Researcher: The target is adenylate kinase isoenzyme 6 homolog.

Target sequence: MSDSSDSEGQVPHVERKIPNILVTGTPGTGKTTTSEMIAGATGLTHVNVGDLVKQKQLHEGYLEEFDTHILDEDKLIDELEEIMEEGGKIVDFHSCGIFPERWFDLVLVLRAETNVLYPRMEKRNYNQRKITENIECEIMQVVLDEARESYAEEIVIELPSNDIHDMESNVERVQQWVDIYKANHA

Starting binder sequence: MLRRFLALLRDRFINSSGHPFDFLYDPEDYREFLELYRRFKSGEVSRKEAFREFLEIAKRYARRQR

Modeller: All structures and binding effects here are computed predictions, not measurements.

Researcher: What's the binding verdict on K59Q, in the binder's third helix?

Modeller: Indifferent: no real change is predicted. Lys59 rests against target Glu65, and glutamine keeps that contact while also reaching target Phe66. A positive charge seems dispensable here. The starting design remains the current lead.

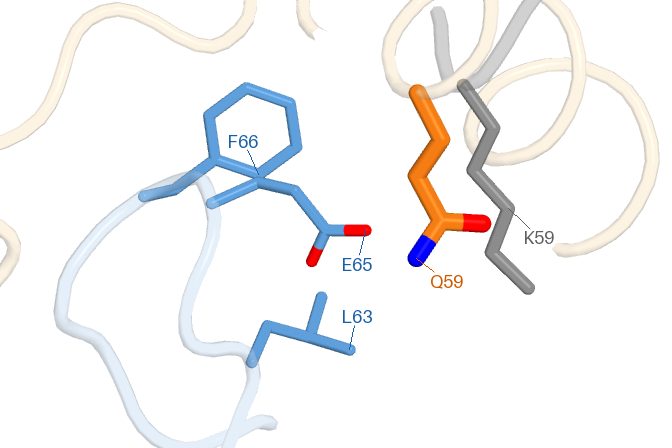
K59Q beside target Leu63, Glu65 and Phe66, with the old side chain gray, the new one orange and target residues blue. Only one of the repeated predictions is pictured each time, with dashes for its possible hydrogen bonds; some don't hold up in repeat predictions, and the text doesn't count them.

Researcher: Up, down or flat: binding after R12K/P20R?

Modeller: Down, in the prediction. Arg12, in the binder's first helix, forms a salt bridge with target Glu60 and hydrogen-bonds to the backbone of target Leu71. Pro20, in the following loop, lies against target Phe66. The variant has no reliable placement on the target, and either replacement could be responsible. Neither is kept.

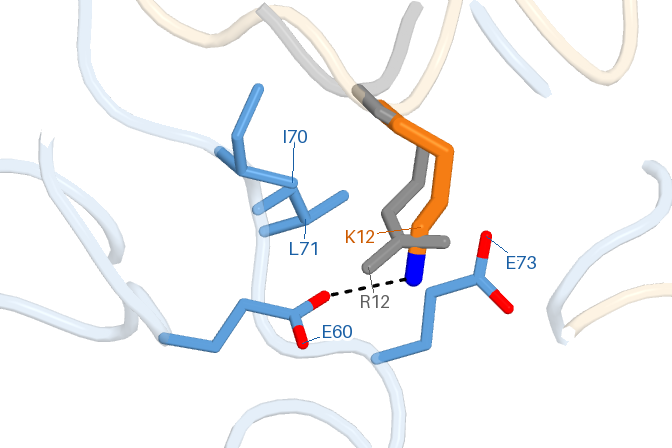
R12K with target Glu60, Ile70, Leu71 and Glu73.

Researcher: What happens when the binder carries D11H, in the first helix?

Modeller: Predicted binding stays about level. Asp11 touches target His94, hydrogen-bonds to Ser95 and sits near the like-charged Glu146. Histidine only leans on Ser95. Relief from repulsion may offset the lost hydrogen bond. Asp11 stays.

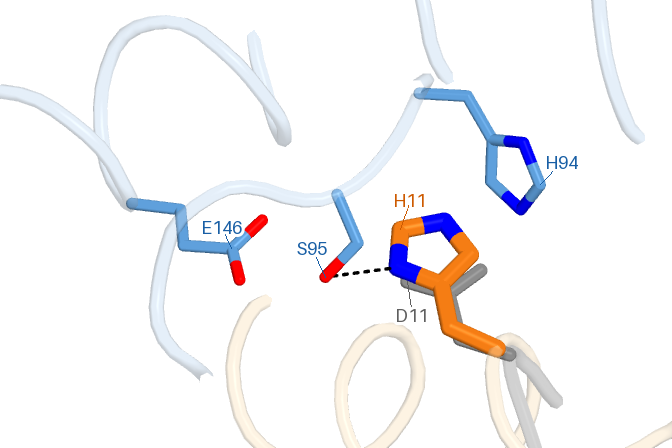
D11H with target His94, Ser95 and Glu146.

Researcher: What's the verdict on P20R alone?

Modeller: Unfavorable: weaker binding is predicted, with no dependable bound arrangement. Proline's ring may both brace the binder's loop and give target Phe66 a nonpolar surface, jobs that suit a flexible, charged arginine poorly. This replacement could account for the earlier pair's decline, leaving the effect of R12K unknown. Pro20 stays.

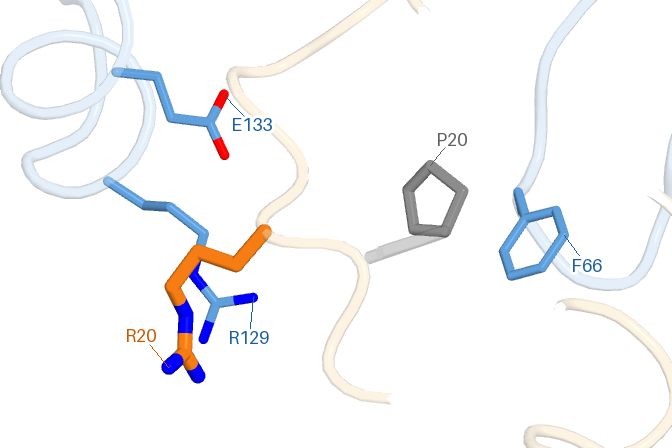
P20R, overlaid on the earlier design's pose, with target Phe66, Arg129 and Glu133.

Researcher: Up, down or flat after G18S, in the same loop?

Modeller: Flat, as modelled. Gly18 makes a main-chain hydrogen bond with target Phe66. Serine also bonds to that backbone and adds some packing, so glycine's flexibility appears unnecessary. The current lead is unchanged.

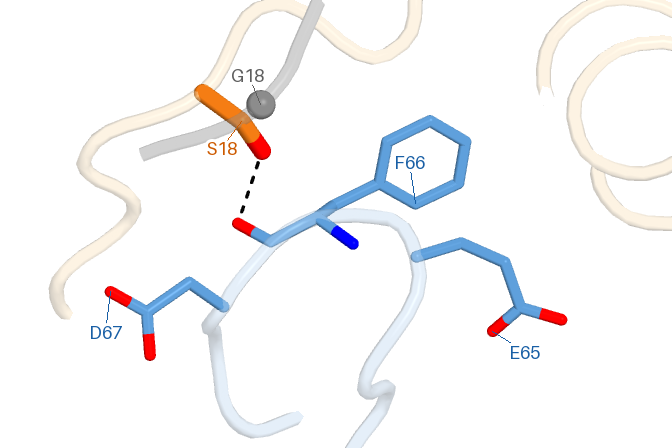
G18S with target Glu65, Phe66 and Asp67.

Researcher: What happens with D11L/R12D/R63H?

Modeller: Predicted binding deteriorates sharply, and no trustworthy complex emerges. Leucine cannot supply Asp11's side-chain hydrogen bond to target Ser95. Aspartate at 12 would bring negative charge toward target Glu60 and Glu73, and histidine is a poor substitute for the salt bridge from third-helix Arg63 to target Glu65. The charge reversal is a plausible cause, but it isn't isolated. All three are dropped.

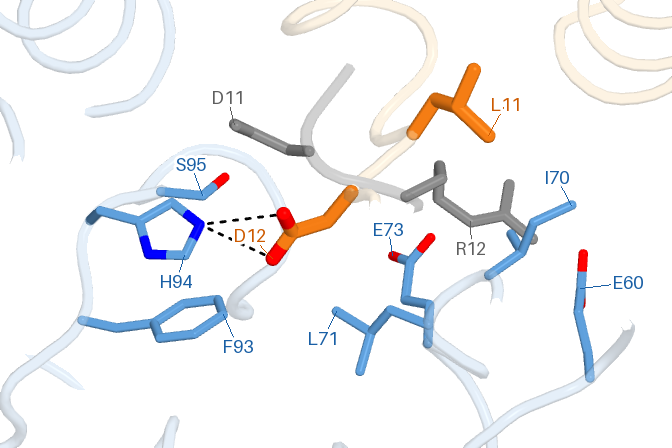
R12D and D11L with target Glu60, Ile70, Leu71, Glu73, Phe93, His94 and Ser95.

Researcher: What's the verdict on M1K/D22Q/R66Y?

Modeller: Very unfavorable: much weaker binding is predicted, and the binder's placement is uncertain. Its terminal residues, Met1 and Arg66, have no stable target contacts in the current lead, while Asp22 in the loop pairs with target Arg129. Neutral glutamine would forfeit that salt bridge, though the other replacements may contribute. None is carried forward.

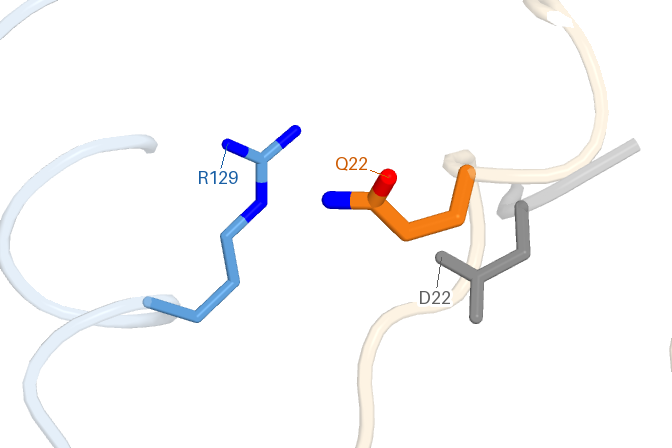
D22Q with target Arg129.

Researcher: Up, down or flat after R47W/L55T, both in the third helix?

Modeller: Flat, by prediction. Arg47's salt bridge to target Glu73 becomes a hydrogen bond from tryptophan, and threonine touches target Leu63 as leucine does. Elsewhere, binder Arg3 gains a salt bridge to target Asp145 while binder Arg4 loses one to target Glu149. These exchanges may cancel, and the current lead stands.

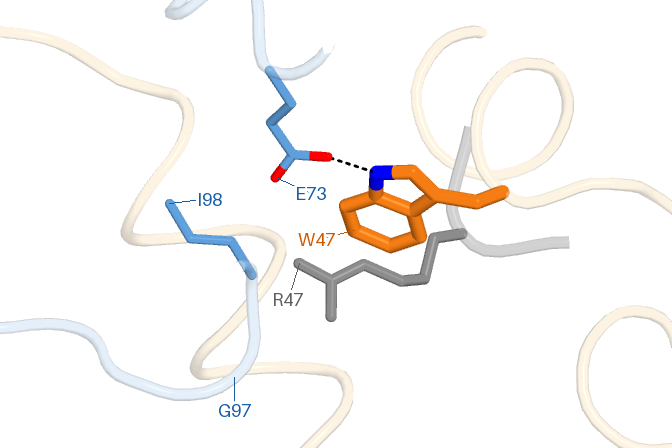
R47W with target Glu73, Gly97 and Ile98.

Researcher: What happens with M1L/P20G?

Modeller: Binding is expected to deteriorate, and the model cannot seat the binder convincingly. Met1 has no lasting target contact, whereas glycine removes the ring that meets target Phe66 and probably loosens the loop. That agrees with P20R, although M1L isn't separately tested. The pair is set aside.

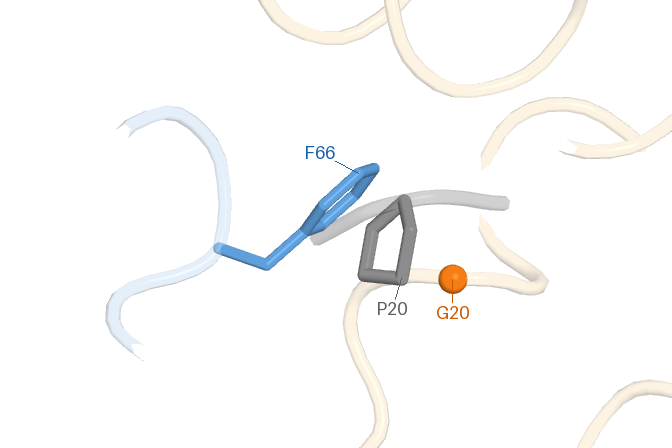
P20G with target Phe66.

Researcher: What's the verdict on I14Y, in the loop after the first helix?

Modeller: Unfavorable: the prediction is weaker binding, without a credible bound structure. Ile14 nestles among target His59, His69, Ile70 and Leu71, while its backbone hydrogen-bonds to target Thr68 and His69. Tyrosine may be too bulky to fit without disturbing those bonds. It isn't kept.

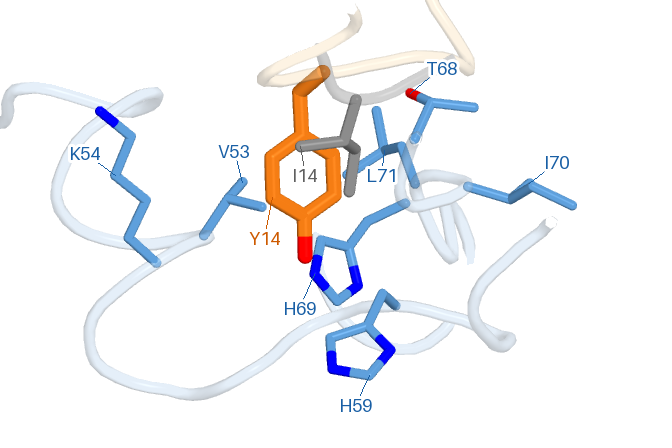
I14Y with target Val53, Lys54, His59, Thr68, His69, Ile70 and Leu71.

Researcher: Up, down or flat after K59R/R66A?

Modeller: Flat, as computed. Arginine at 59 adds a salt bridge to lysine's contact with target Glu65 and reaches target Leu63. Position 66 stays clear of the target. As with K59Q, charge at 59 seems to matter little, and the starting design is still the current lead.

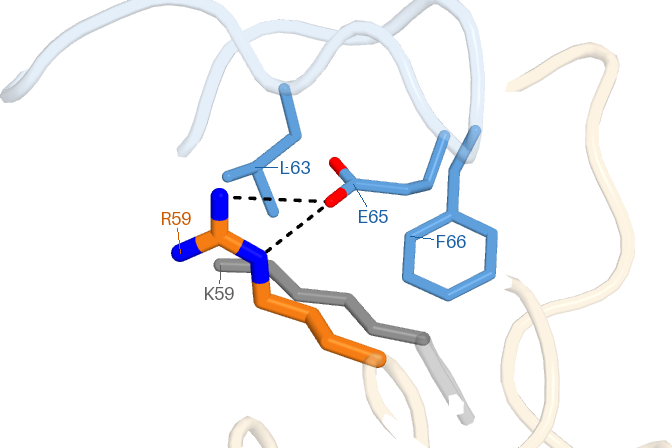
K59R with target Leu63, Glu65 and Phe66.

Researcher: What happens with R4V/I14L/A62K?

Modeller: Predicted binding improves, and this becomes the current lead. In the first helix, valine gives up Arg4's salt bridge to target Glu149 and lies along target Asp145, Glu146 and Glu149. Leu14 preserves the backbone bonds and touches target Val53 instead of His59. In the third helix, Lys62 contacts target Phe66 as alanine does. Binder Met1 and Arg3 also engage target Asp145. Leucine may fit where tyrosine seems too large, but no single replacement can take the credit.

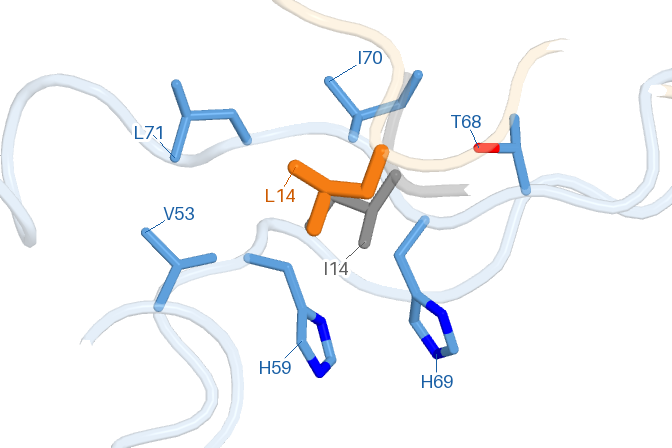
I14L with target Val53, His59, Thr68, His69, Ile70 and Leu71.

Researcher: What's the verdict on F13L/N15D, on either side of Leu14?

Modeller: Indifferent: predicted binding hardly moves. Leucine retains Phe13's contact with target Thr68 but loses Ile70. Aspartate trades Asn15's hydrogen bonds to target Asp67 and Thr68 for a salt bridge with target Lys130, which may compensate. Neither is adopted.

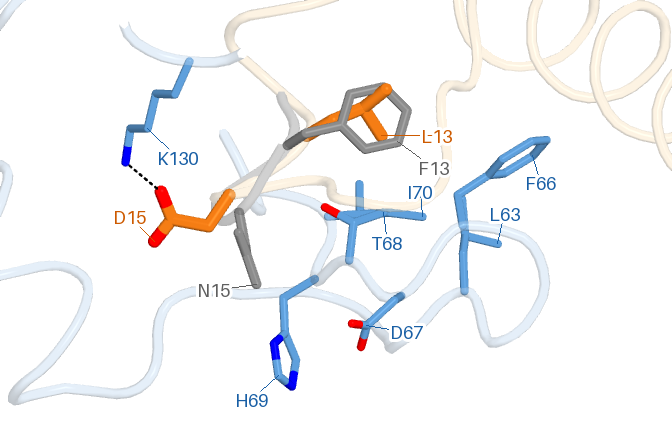
F13L and N15D with target Leu63, Phe66, Asp67, Thr68, His69, Ile70 and Lys130.

Researcher: Up, down or flat after M1K alone?

Modeller: Flat, in the model. Met1 now lies against target Asp145, with a backbone hydrogen bond to target Glu149, whereas lysine only grazes Glu149. Those terminal contacts appear to contribute little. This also points away from M1K as the cause of the M1K/D22Q/R66Y decline, though the background differs. Met1 stays.

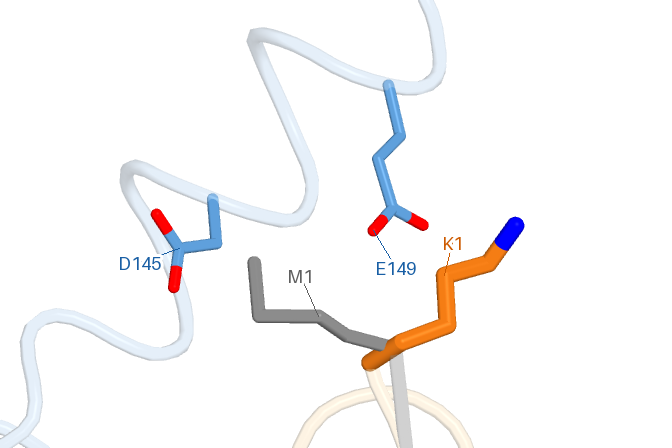
M1K with target Asp145 and Glu149.

Researcher: What happens with D11N/G18E?

Modeller: Binding is predicted to improve, and both enter the current lead. Asn11 keeps the hydrogen bond to target Ser95 while shedding the negative charge near target Glu146, a combination histidine doesn't achieve. Glu18 exchanges glycine's backbone bond for packing against target Phe66. Elsewhere, binder Arg10 gains a salt bridge to target Glu133, and binder Phe13 reaches Phe66. Reduced repulsion is a reasonable explanation, but the two replacements can't be separated.

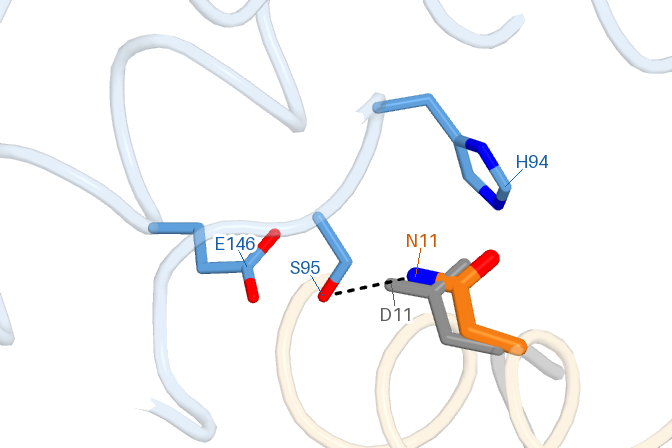
D11N with target His94, Ser95 and Glu146.

Researcher: What's the verdict on R12M?

Modeller: Unfavorable: weaker binding is expected. Methionine retains the main-chain bond with target Leu71 and the packing against Ile70 and Glu73. It loses arginine's salt bridges to target Glu60 and Glu73, along with the extra hydrogen bond to Leu71's backbone. Packing alone seems insufficient at this acidic patch, so Arg12 stays.

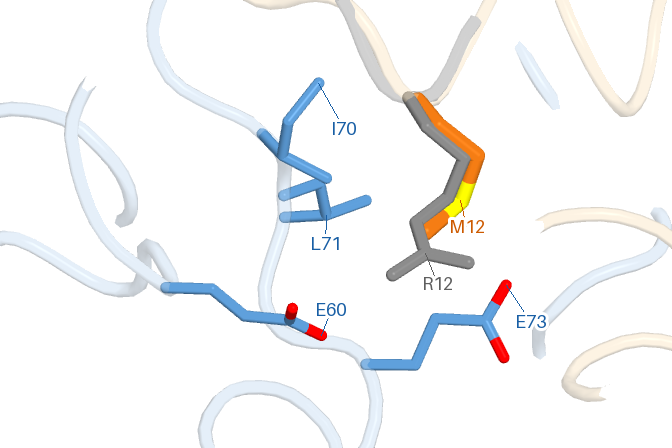
R12M with target Glu60, Ile70, Leu71 and Glu73.

Researcher: Up, down or flat after L8M, in the first helix?

Modeller: Up, by prediction, making this the current lead. Leu8 touches target Glu146, while methionine has no persistent target contact. Binder Asn15 gains a hydrogen bond to the backbone of target His69, and binder Asn11 loses its packing against target Ser95. The contacts don't clearly explain the gain.

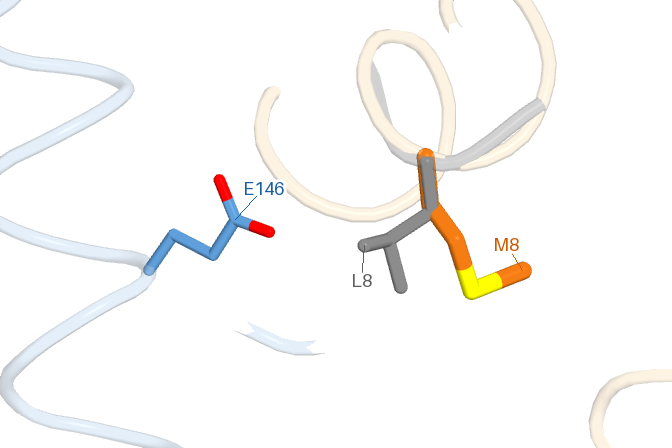
L8M with target Glu146.

Researcher: What happens with N15G, in the loop?

Modeller: Modelled binding stays about level. Glycine loses asparagine's side-chain hydrogen bonds to target Thr68 and His69 but keeps the backbone bond to Thr68. The main chain may matter more than the side chain here. The current lead holds.

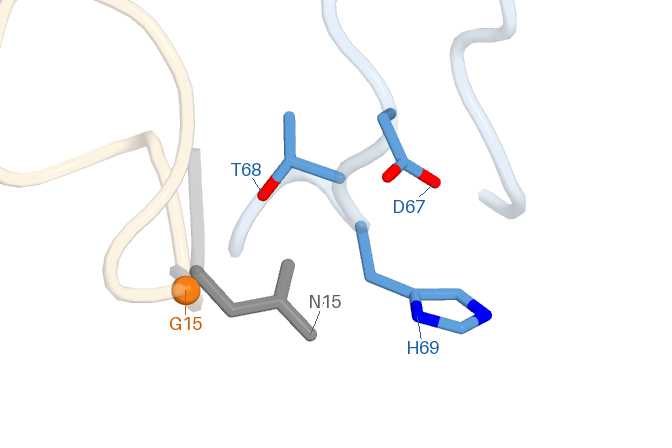
N15G with target Asp67, Thr68 and His69.

Researcher: Which design is best overall, and what does this target want from a binder?

Modeller: The best carries R4V/L8M/D11N/I14L/G18E/A62K. It is predicted to bind far better than the starting design, with a confidently modelled interface.

Final binder sequence: MLRVFLAMLRNRFLNSSEHPFDFLYDPEDYREFLELYRRFKSGEVSRKEAFREFLEIAKRYKRRQR

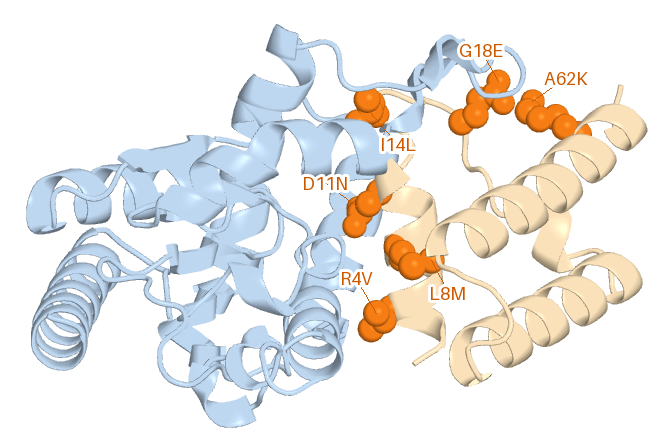
The whole final complex, with the target pale blue, the binder pale orange and side chains that differ from the start as orange spheres.

The predictions favor a binder whose residues 12 to 16 hydrogen-bond along the target's backbone from Phe66 to Leu71. They favor arginine at binder position 12, between target Glu60 and Glu73, a medium-sized aliphatic side chain at 14, and proline at 20 against target Phe66. Binder Phe13, Glu18, Ala58 and Lys62 also gather around that ring, while Phe51 and Leu55 cover target Ile70 and Leu63.

Support is less direct for valine at binder position 4, a neutral hydrogen-bonding residue at 11, glutamate at 18 and lysine at 62, since each arrives with other replacements. Methionine at 8 is favored for unclear reasons. Positions 1, 15 and 59 look tolerant, and an extra salt bridge doesn't guarantee a predicted gain.

The predictions argue against removing the positive charge at 12, placing a bulky aromatic at 14 or replacing Pro20. More tentatively, they also discourage neutralizing Asp22.